The target was 8-oxo-dGTP diphosphatase.

Target sequence: MKKHIEVVAAVIIADQQVLCAQRSDSMSLPLLWEFPGGKVEPGESKSTALKREIKEELLCDIVVEDKITTTTYDYDFGVVHLHSYHCTLQTQAPTLTEHKAMKWLNITELQQLAWAPADISTVNMISQFY

Starting minibinder sequence: MLSEKAEKLKKEAEKLAKENGVKVFVKIVPITDEYFEVQVWFKFGDKGRYNIVVDVYKDKIEVAEPTKVDNKEVAKFIEKFLKEIKKLQ

Structure prediction before any mutation:
């Protein structure tokens, strides 16, 4: 029986641009683009997990806004339930700690990146409704 | 059972949207055997959008994160929708 993994992802929007992060060479799904985030820990709310992960990965604070969607994707390593949220920056500009690169893109430009599979539905939903 | 309740919710959202000239997209996500997530996206032309996630459990239906609605016409539509989905308890 495959492991089920609850993951949160932040769609951080500033000045009508979306923060996109590139996975490093050493990660699974290397060099694909994603919305930053991570696993929800036991006993942790999704909002708390998201703020914690963004602080760790980008050294910034966010406000967690609307839920965008949940995408379920069956990877070899487990079934991922990715809960994506619209977020805004509270204080600092992001600084990468783990990702290879980041880009601020207009919504119309998101389709130009090679996205990790679990993030594709979120890209499609923002492109259609934001 | 859960899938039937989720499908009824989807059909009700689509019916209400059609009756009011509102664009809608509904996605049903089986999260676990014990709950489904129904994601509803309404678009009201120039009046904006409203995204709502409804958690469907065996014994209850919950609106996960209700958002603020400033437009009175949109608010009336959302109220009507919420009343209809509560009937699916």
């Amino acid at each position: 029986m495959k492991k089920h993994i609850e993951v949160v992802a932040a769609v951080i929007i500033a000045d009508q641009q979306v923060l996109c992060a590139q996975r490093s060479d050493s990660m699974s799904l290397p060099l694909l683009w994603e919305f930053p985030g991570g696993k929800v820990e036991p006993g942790e709310s999704k909002s708390t997990a998201l703020k914690r992960e963004i602080k760790e990965e980008l050294l910034c604070d966010i406000v967690v806004e609307d839920k965008i969607t949940t995408t379920t994707y069956d990877y070899d390593f487990g079934v991922v339930h990715l809960h994506s949220y619209h977020c805004t920056l509270q204080t600092q500009a992001p600084t990468l700690t783990e990702h290879k690169a980041m880009k601020w893109l207009n919504i119309t430009e998101l389709q130009q990146l090679a996205w990790a599979p679990a993030d594709i539905s979120t890209v499609n939903m923002i492109s259609q409704f934001y | 059972m859960l899938s039937e309740k989720a499908e009824k919710l989807k059909k009700e959202a689509e019916k209400l949207a059609k009756e009011n000239g509102v664009k809608v997209f509904v996605k049903i996500v089986p999260i676990t055997d014990e709950y489904f997530e129904v994601q509803v996206w309404f678009k009201f032309g120039d009046k904006g959008r409203y995204n709502i996630v409804v958690d469907v459990y065996k014994d209850k239906i919950e609106v996960a994160e209700p958002t603020k609605v400033d437009n009175k016409e949109v608010a009336k539509f959302i109220e009507k929708f919420l009343k209809e989905i509560k009937k699916l308890q």

No binder described here was made or assayed; all structures and binding effects are computed predictions.

## Trial 1

One would expect the p.Ile31Met/p.Val40Thr/p.Trp41Pro/p.Glu84Lys variant to bind more weakly than the parent sequence, here the starting design. Binder Trp41, in strand 2, had hydrogen-bonded to the target's Ile68 backbone and lain against Ile68, Met125, Phe129 and Tyr130. The variant could not be placed reliably. Proline may have cost those contacts and distorted the strand, although its effect was not isolated.

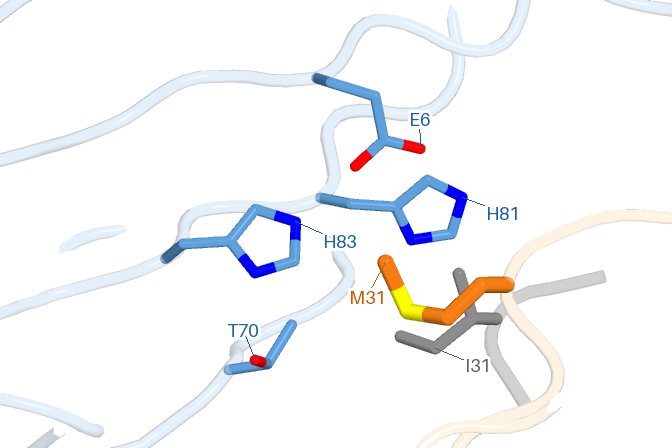
Binder p.Ile31Met (old side chain gray, new orange) near target Thr70, His81 and His83 (blue). These views use one predicted model apiece and draw its polar contacts as dashes; the description keeps to bonds found in a majority of the models.

## Trial 2

The changes p.Pro30Asn/p.Asn51Asp weakened predicted affinity. Binder Pro30 had made no consistent contact, and Asn51 had only grazed target Lys67 and Tyr130. No dependable complex emerged, and these sparse contacts did not explain the loss.

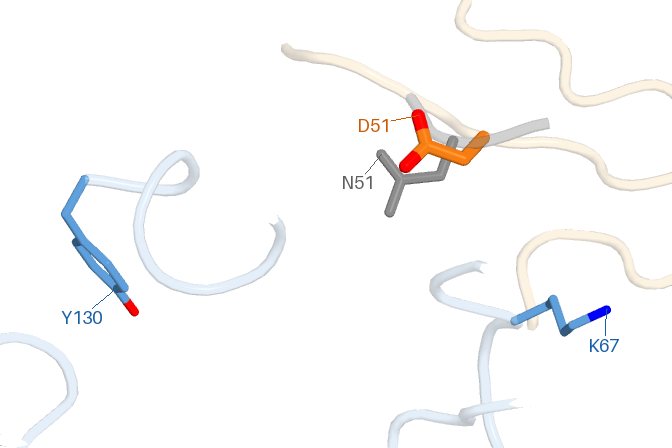
Binder p.Asn51Asp beside target Lys67 and Tyr130.

## Trial 3

With p.Phe25Trp/p.Lys27Arg/p.Tyr35Pro/p.Glu65Asp, predicted binding dropped. Binder Phe25 had rested on target Met125 and Phe129, whereas binder Tyr35 and Glu65 had lacked stable contacts. The variant's position was uncertain; a bulkier ring at 25 or a proline within strand 2 could have been responsible.

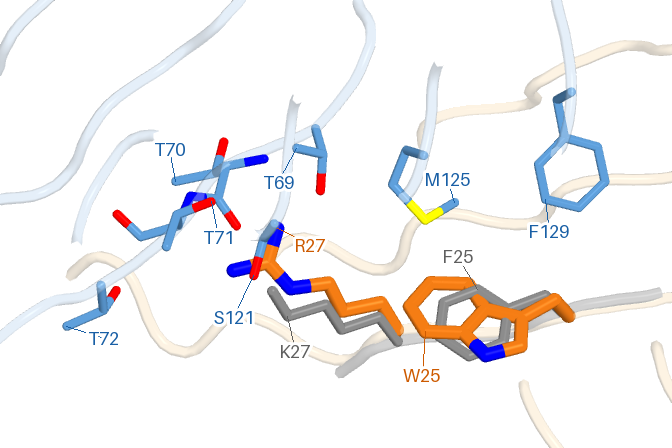
Binder p.Phe25Trp/p.Lys27Arg overlaid on the parent pose, with target Thr69, Thr70, Met125 and Phe129.

## Trial 4

When modeled, p.Val29Leu/p.Lys43Leu/p.Arg49Val/p.Glu65Met appeared to impair binding. Binder Lys43 had hydrogen-bonded to the target's Gln128 backbone, and binder Arg49 had lain along target Phe129 and Tyr130. Shorter, nonpolar side chains presumably served this helix end poorly, but no trustworthy pose was available to confirm it.

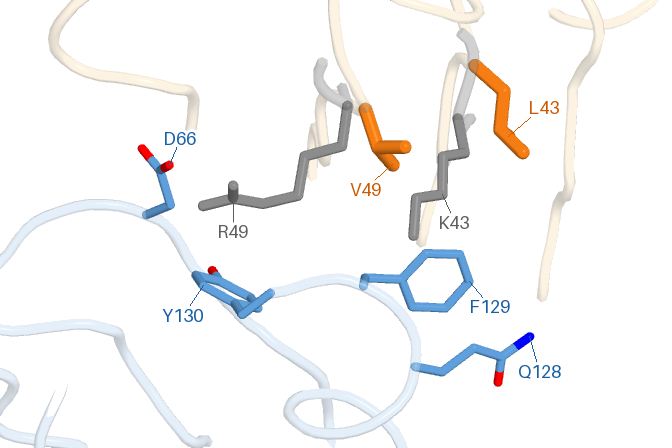
Binder p.Lys43Leu/p.Arg49Val near target Gln128, Phe129 and Tyr130.

## Trial 5

One would expect the p.Lys27Met/p.Gln39Ile/p.Trp41Asn/p.Asn51Ser variant to bind far more tightly, and it became the parent sequence. Binder Met27 settled against target Thr69, which lysine had only brushed. Binder Ile39 gave up glutamine's hydrogen bonds but fitted against target Lys67, Thr69 and Thr70. The threonine methyl groups and lysine's aliphatic stem plausibly suited these nonpolar partners.

Binder Asn41, though much smaller than tryptophan, kept the hydrogen bond to the target's Ile68 backbone and the contacts with Met125 and Phe129. Binder Ser51 hydrogen-bonded to the target's Lys67 backbone and, through its own backbone, to Asp66. Elsewhere, binder Val29 gained packing with target Thr70, and binder Lys43 bonded to the backbone of target Phe129 and Tyr130, while binder Arg49 lost contact with Phe129. Smaller residues may have let the sheet sit closer, but no single change could be credited.

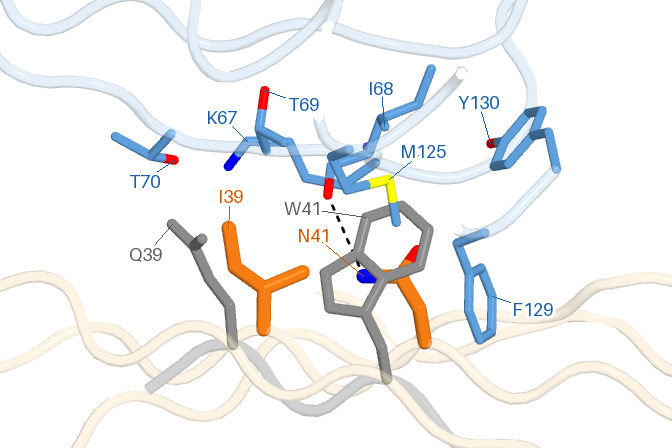
Binder p.Gln39Ile/p.Trp41Asn with target Lys67 to Thr70, Met125 and Phe129.

## Trial 6

The pair p.Arg49Met/p.Tyr50Phe greatly weakened predicted affinity. Binder Arg49 had leaned on target Tyr130, and binder Tyr50 had lightly touched target Asp66. The variant had no reliable placement. Losing a charge and a hydroxyl may have mattered, though these modest contacts hardly accounted for so large an effect.

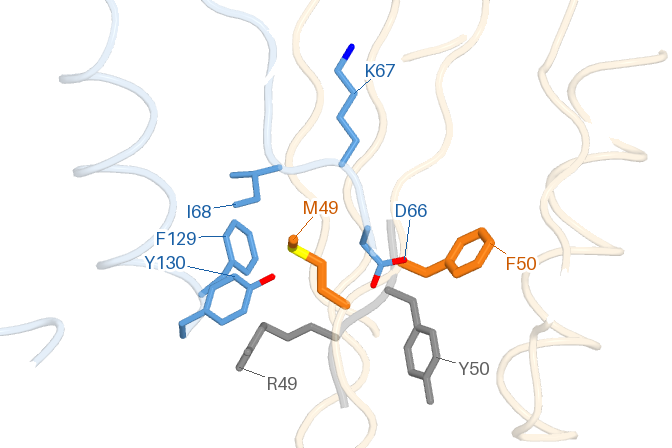
Binder p.Arg49Met/p.Tyr50Phe near target Asp66, Phe129 and Tyr130.

## Trial 7

Given p.Ile31Trp/p.Asn41Asp, computed binding fell steeply. Binder Asn41 had hydrogen-bonded to the target's Ile68 backbone beside Met125 and Phe129. Aspartate lacks the amide donor and would bring charge to this nonpolar patch, while tryptophan at 31 might have crowded target Thr70 and His81. Without a credible pose, both explanations remained conjecture.

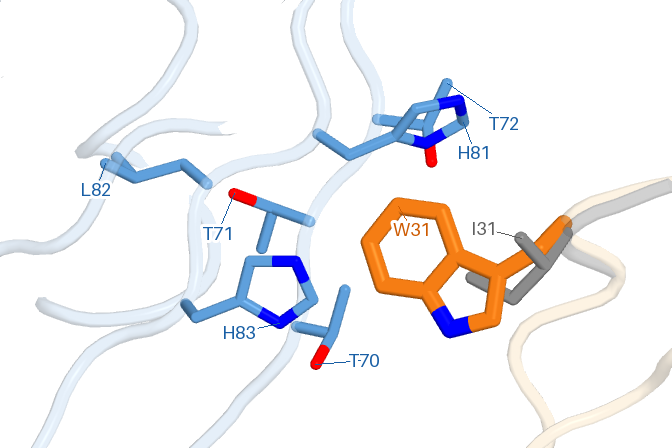
Binder p.Ile31Trp overlaid on the parent pose, with target Thr70, His81 and His83.

## Trial 8

In the model, p.Phe25Asp/p.Glu65Tyr appeared to impair binding severely, leaving no well-defined complex. Binder Phe25 had covered target Met125 and Phe129, and binder Glu65 had formed a salt bridge with target Lys67 and a hydrogen bond with Tyr85. The changes probably sacrificed both hydrophobic cover and charge pairing.

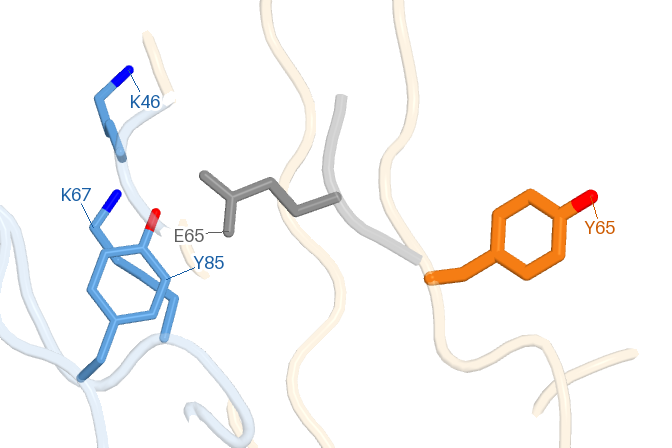
Binder p.Glu65Tyr overlaid on the parent pose, with target Lys46, Lys67 and Tyr85.

## Trial 9

One would expect p.Phe25Val/p.Val29His/p.Ile39Glu/p.Thr67His to make binding much weaker. Binder Val29 and Ile39 had both met target Thr70, and binder Thr67 had hydrogen-bonded to target Asp66. The new arrangement was unresolved. Polar groups at 29 and 39 likely suited that surface poorly, and valine at 25 offered less reach toward the target helix.

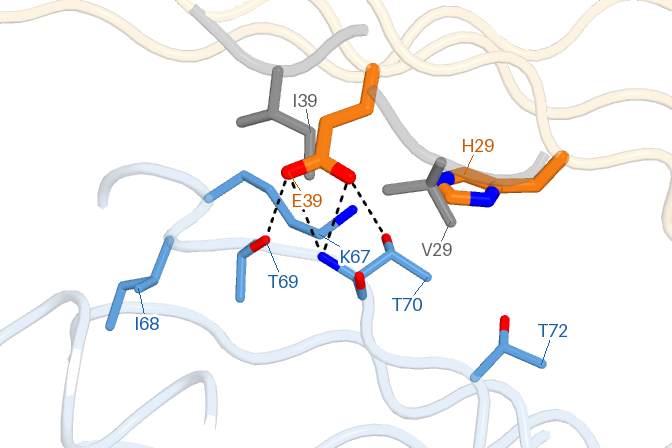
Binder p.Val29His/p.Ile39Glu near target Lys67, Thr69, Thr70 and Thr72.

## Trial 10

The set p.Phe25Glu/p.Ile31Lys/p.Ile39Arg/p.Lys76Arg sharply lowered predicted affinity and yielded no convincing pose. Charges replaced binder Phe25 and Ile39, which had packed against the target's helix and strand, respectively. Arginine at 39 may also have been repelled by target Lys67.

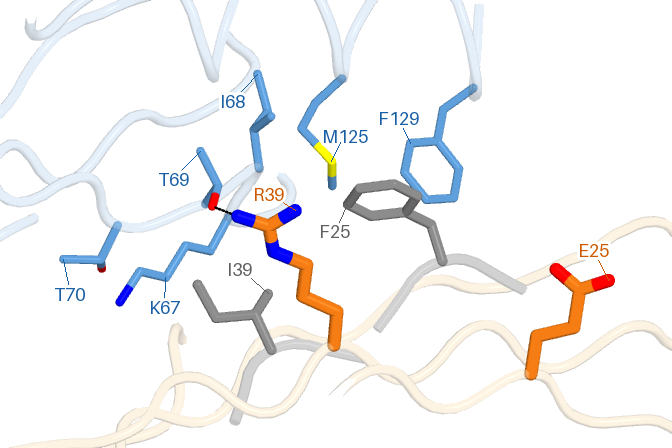
Binder p.Phe25Glu/p.Ile39Arg with target Lys67, Thr69, Met125 and Phe129.

## Trial 11

With p.Ile31Met/p.Pro66Gln, predicted binding rose, and both changes entered the parent sequence. Binder Met31 packed against target Thr70 and His81, which isoleucine had scarcely reached, while binder Gln66 made no lasting contact. Binder Asn41 now bonded to the target's Lys67 backbone, and binder Ser51 gained packing with Asp66 and Lys67. Hydrogen bonds from binder Ser51 and Thr67 to target Asp66 were lost, and binder Glu65 paired with target Lys46 instead of Lys67.

Methionine's longer, flexible chain plausibly helped, although removing proline might also have adjusted strand 4. The same methionine had appeared in trial 1, where the accompanying changes may have masked a benefit.

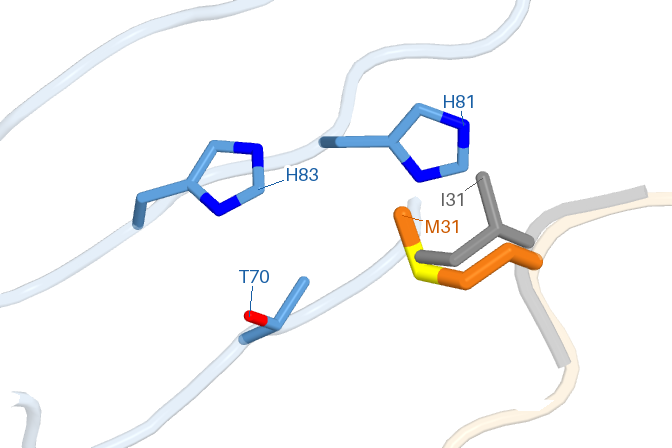
Binder p.Ile31Met beside target Thr70, His81 and His83.

## Trial 12

As modeled, p.Lys23Asp/p.Phe25Glu/p.Met27Tyr/p.Asn41His appeared to impair binding greatly. Binder Glu25 kept contact with target Phe129 but lost Met125, and binder Tyr27 met Met125 instead of Thr69. Binder His41 hydrogen-bonded to the target's Ile68 backbone, but binder Lys43 lost its bonds to target Phe129 and Tyr130. The damage seemed spread across several positions.

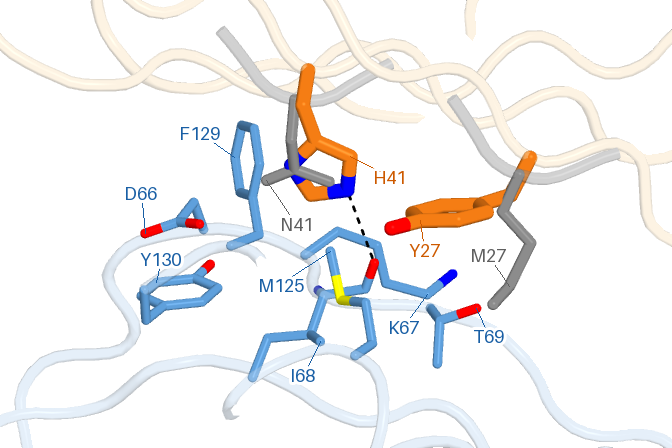
Binder p.Met27Tyr/p.Asn41His with target Ile68, Thr69, Met125 and Phe129.

## Trial 13

One would expect the p.Phe25Tyr/p.Asn41Gln variant to bind more weakly than the parent sequence. Binder Tyr25 retained phenylalanine's contacts. Binder Gln41 kept the bond to the target's Lys67 backbone but left Met125 and bonded to Tyr130, whose backbone bond with binder Lys43 disappeared. The longer amide may have reached too far, though the added hydroxyl at 25 could also have contributed.

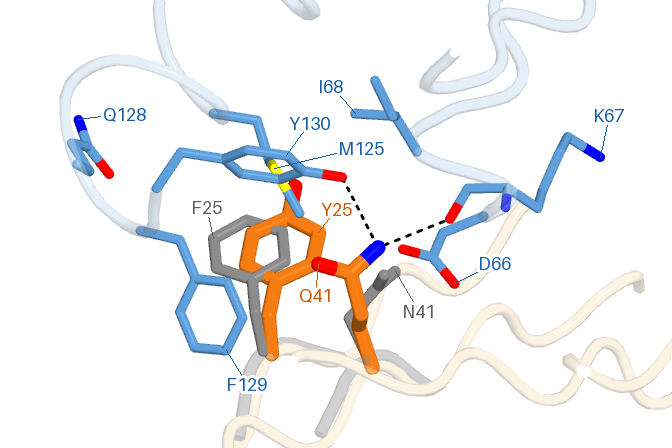
Binder p.Phe25Tyr/p.Asn41Gln near target Lys67, Met125, Phe129 and Tyr130.

## Trial 14

The changes p.Phe42Ile/p.Lys43Glu reduced predicted affinity. Binder residue 42 only skimmed target Phe129 in either form. Binder Glu43 still lay against Phe129 but lacked lysine's hydrogen bonds to the backbone of Phe129 and Tyr130. This was the likelier cause, since a carboxylate cannot donate to the backbone oxygens at the end of the target chain.

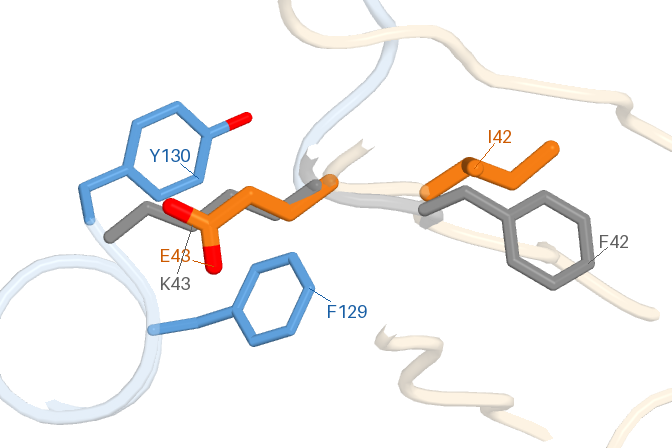
Binder p.Phe42Ile/p.Lys43Glu beside target Phe129 and Tyr130.

## Trial 15

Given p.Lys23Thr/p.Phe25Gln/p.Thr32Val/p.Ile39Arg, computed binding dropped sharply, and the binder could not be positioned with confidence. Binder Thr32 had rested against target His4. As in trial 10, replacing the hydrophobic binder residues Phe25 and Ile39 with polar ones was a plausible, unisolated cause.

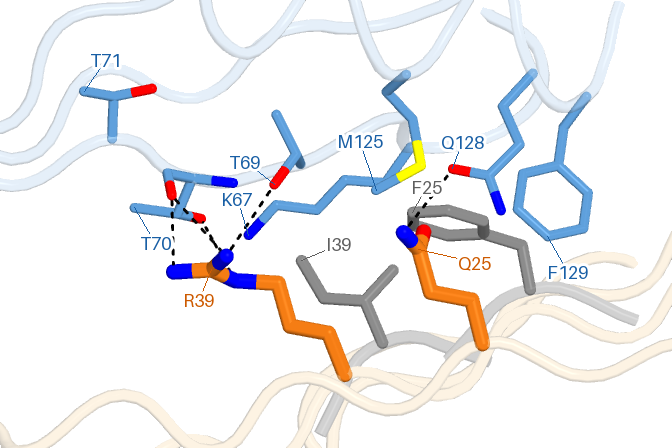
Binder p.Phe25Gln/p.Ile39Arg with target Lys67, Thr70, Met125 and Phe129.

## Trial 16

Modeling suggested that p.Asn41Tyr/p.Tyr50Lys/p.Glu65Gln/p.Thr67Tyr strongly impaired binding. Binder Tyr41 bonded to the target's Ile68 backbone, and binder Lys50 gained a salt bridge with target Asp66. However, binder Gln65 lost target Lys46 and Tyr85, binder Ile39 lost target Thr70, and binder Lys43 lost its hydrogen bonds to the target backbone. A large ring at 41 may have displaced its neighbors, and the new salt bridge evidently did not compensate.

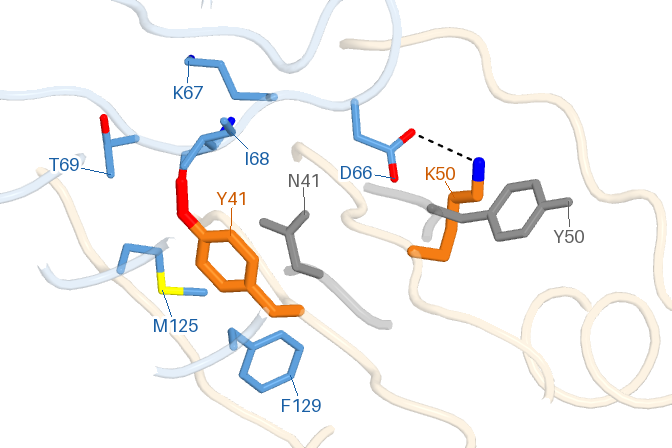
Binder p.Asn41Tyr/p.Tyr50Lys near target Asp66, Ile68, Met125 and Phe129.

## Final design and target preferences

The best design came from trial 11 and carried p.Lys27Met/p.Ile31Met/p.Gln39Ile/p.Trp41Asn/p.Asn51Ser/p.Pro66Gln. It was predicted to bind far better than the start, with a confidently modeled interface.

Final sequence: MLSEKAEKLKKEAEKLAKENGVKVFVMIVPMTDEYFEVIVNFKFGDKGRYSIVVDVYKDKIEVAEQTKVDNKEVAKFIEKFLKEIKKLQ

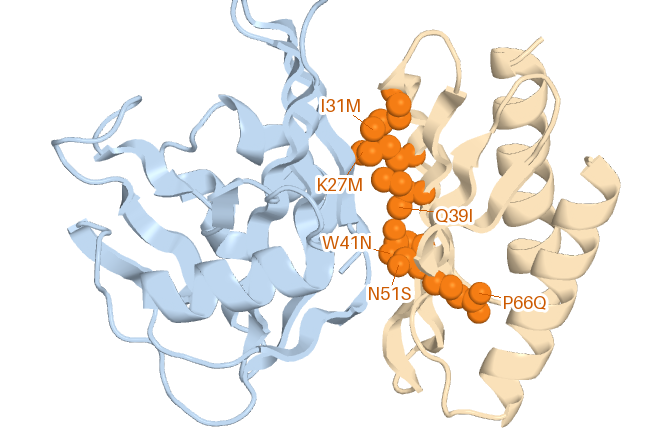
The final complex, with the target pale blue, the binder pale orange and side chains differing from the start as orange spheres.

The predictions favored nonpolar binder residues along the target's Thr69–Thr70 strand: Met27, Val29, Ile39 and Met31, the last also reaching target His81. Against target Met125 and Phe129, they favored binder Phe25 beside a compact, neutral Asn41, which, like the small Ser51, hydrogen-bonded to the target backbone. Charged binder residues completed the interface, with Lys43 and Arg49 at the target's chain end, Glu37 at target Lys67, and Glu65 at target Lys46 and Tyr85.

The predictions disfavored variants with polar or charged residues at binder positions 25 and 39, proline in strand 2, an acidic or larger replacement for Asn41, or loss of the existing charges at 43, 49 and 65. Because every trial combined changes, these preferences for individual positions remained inferences.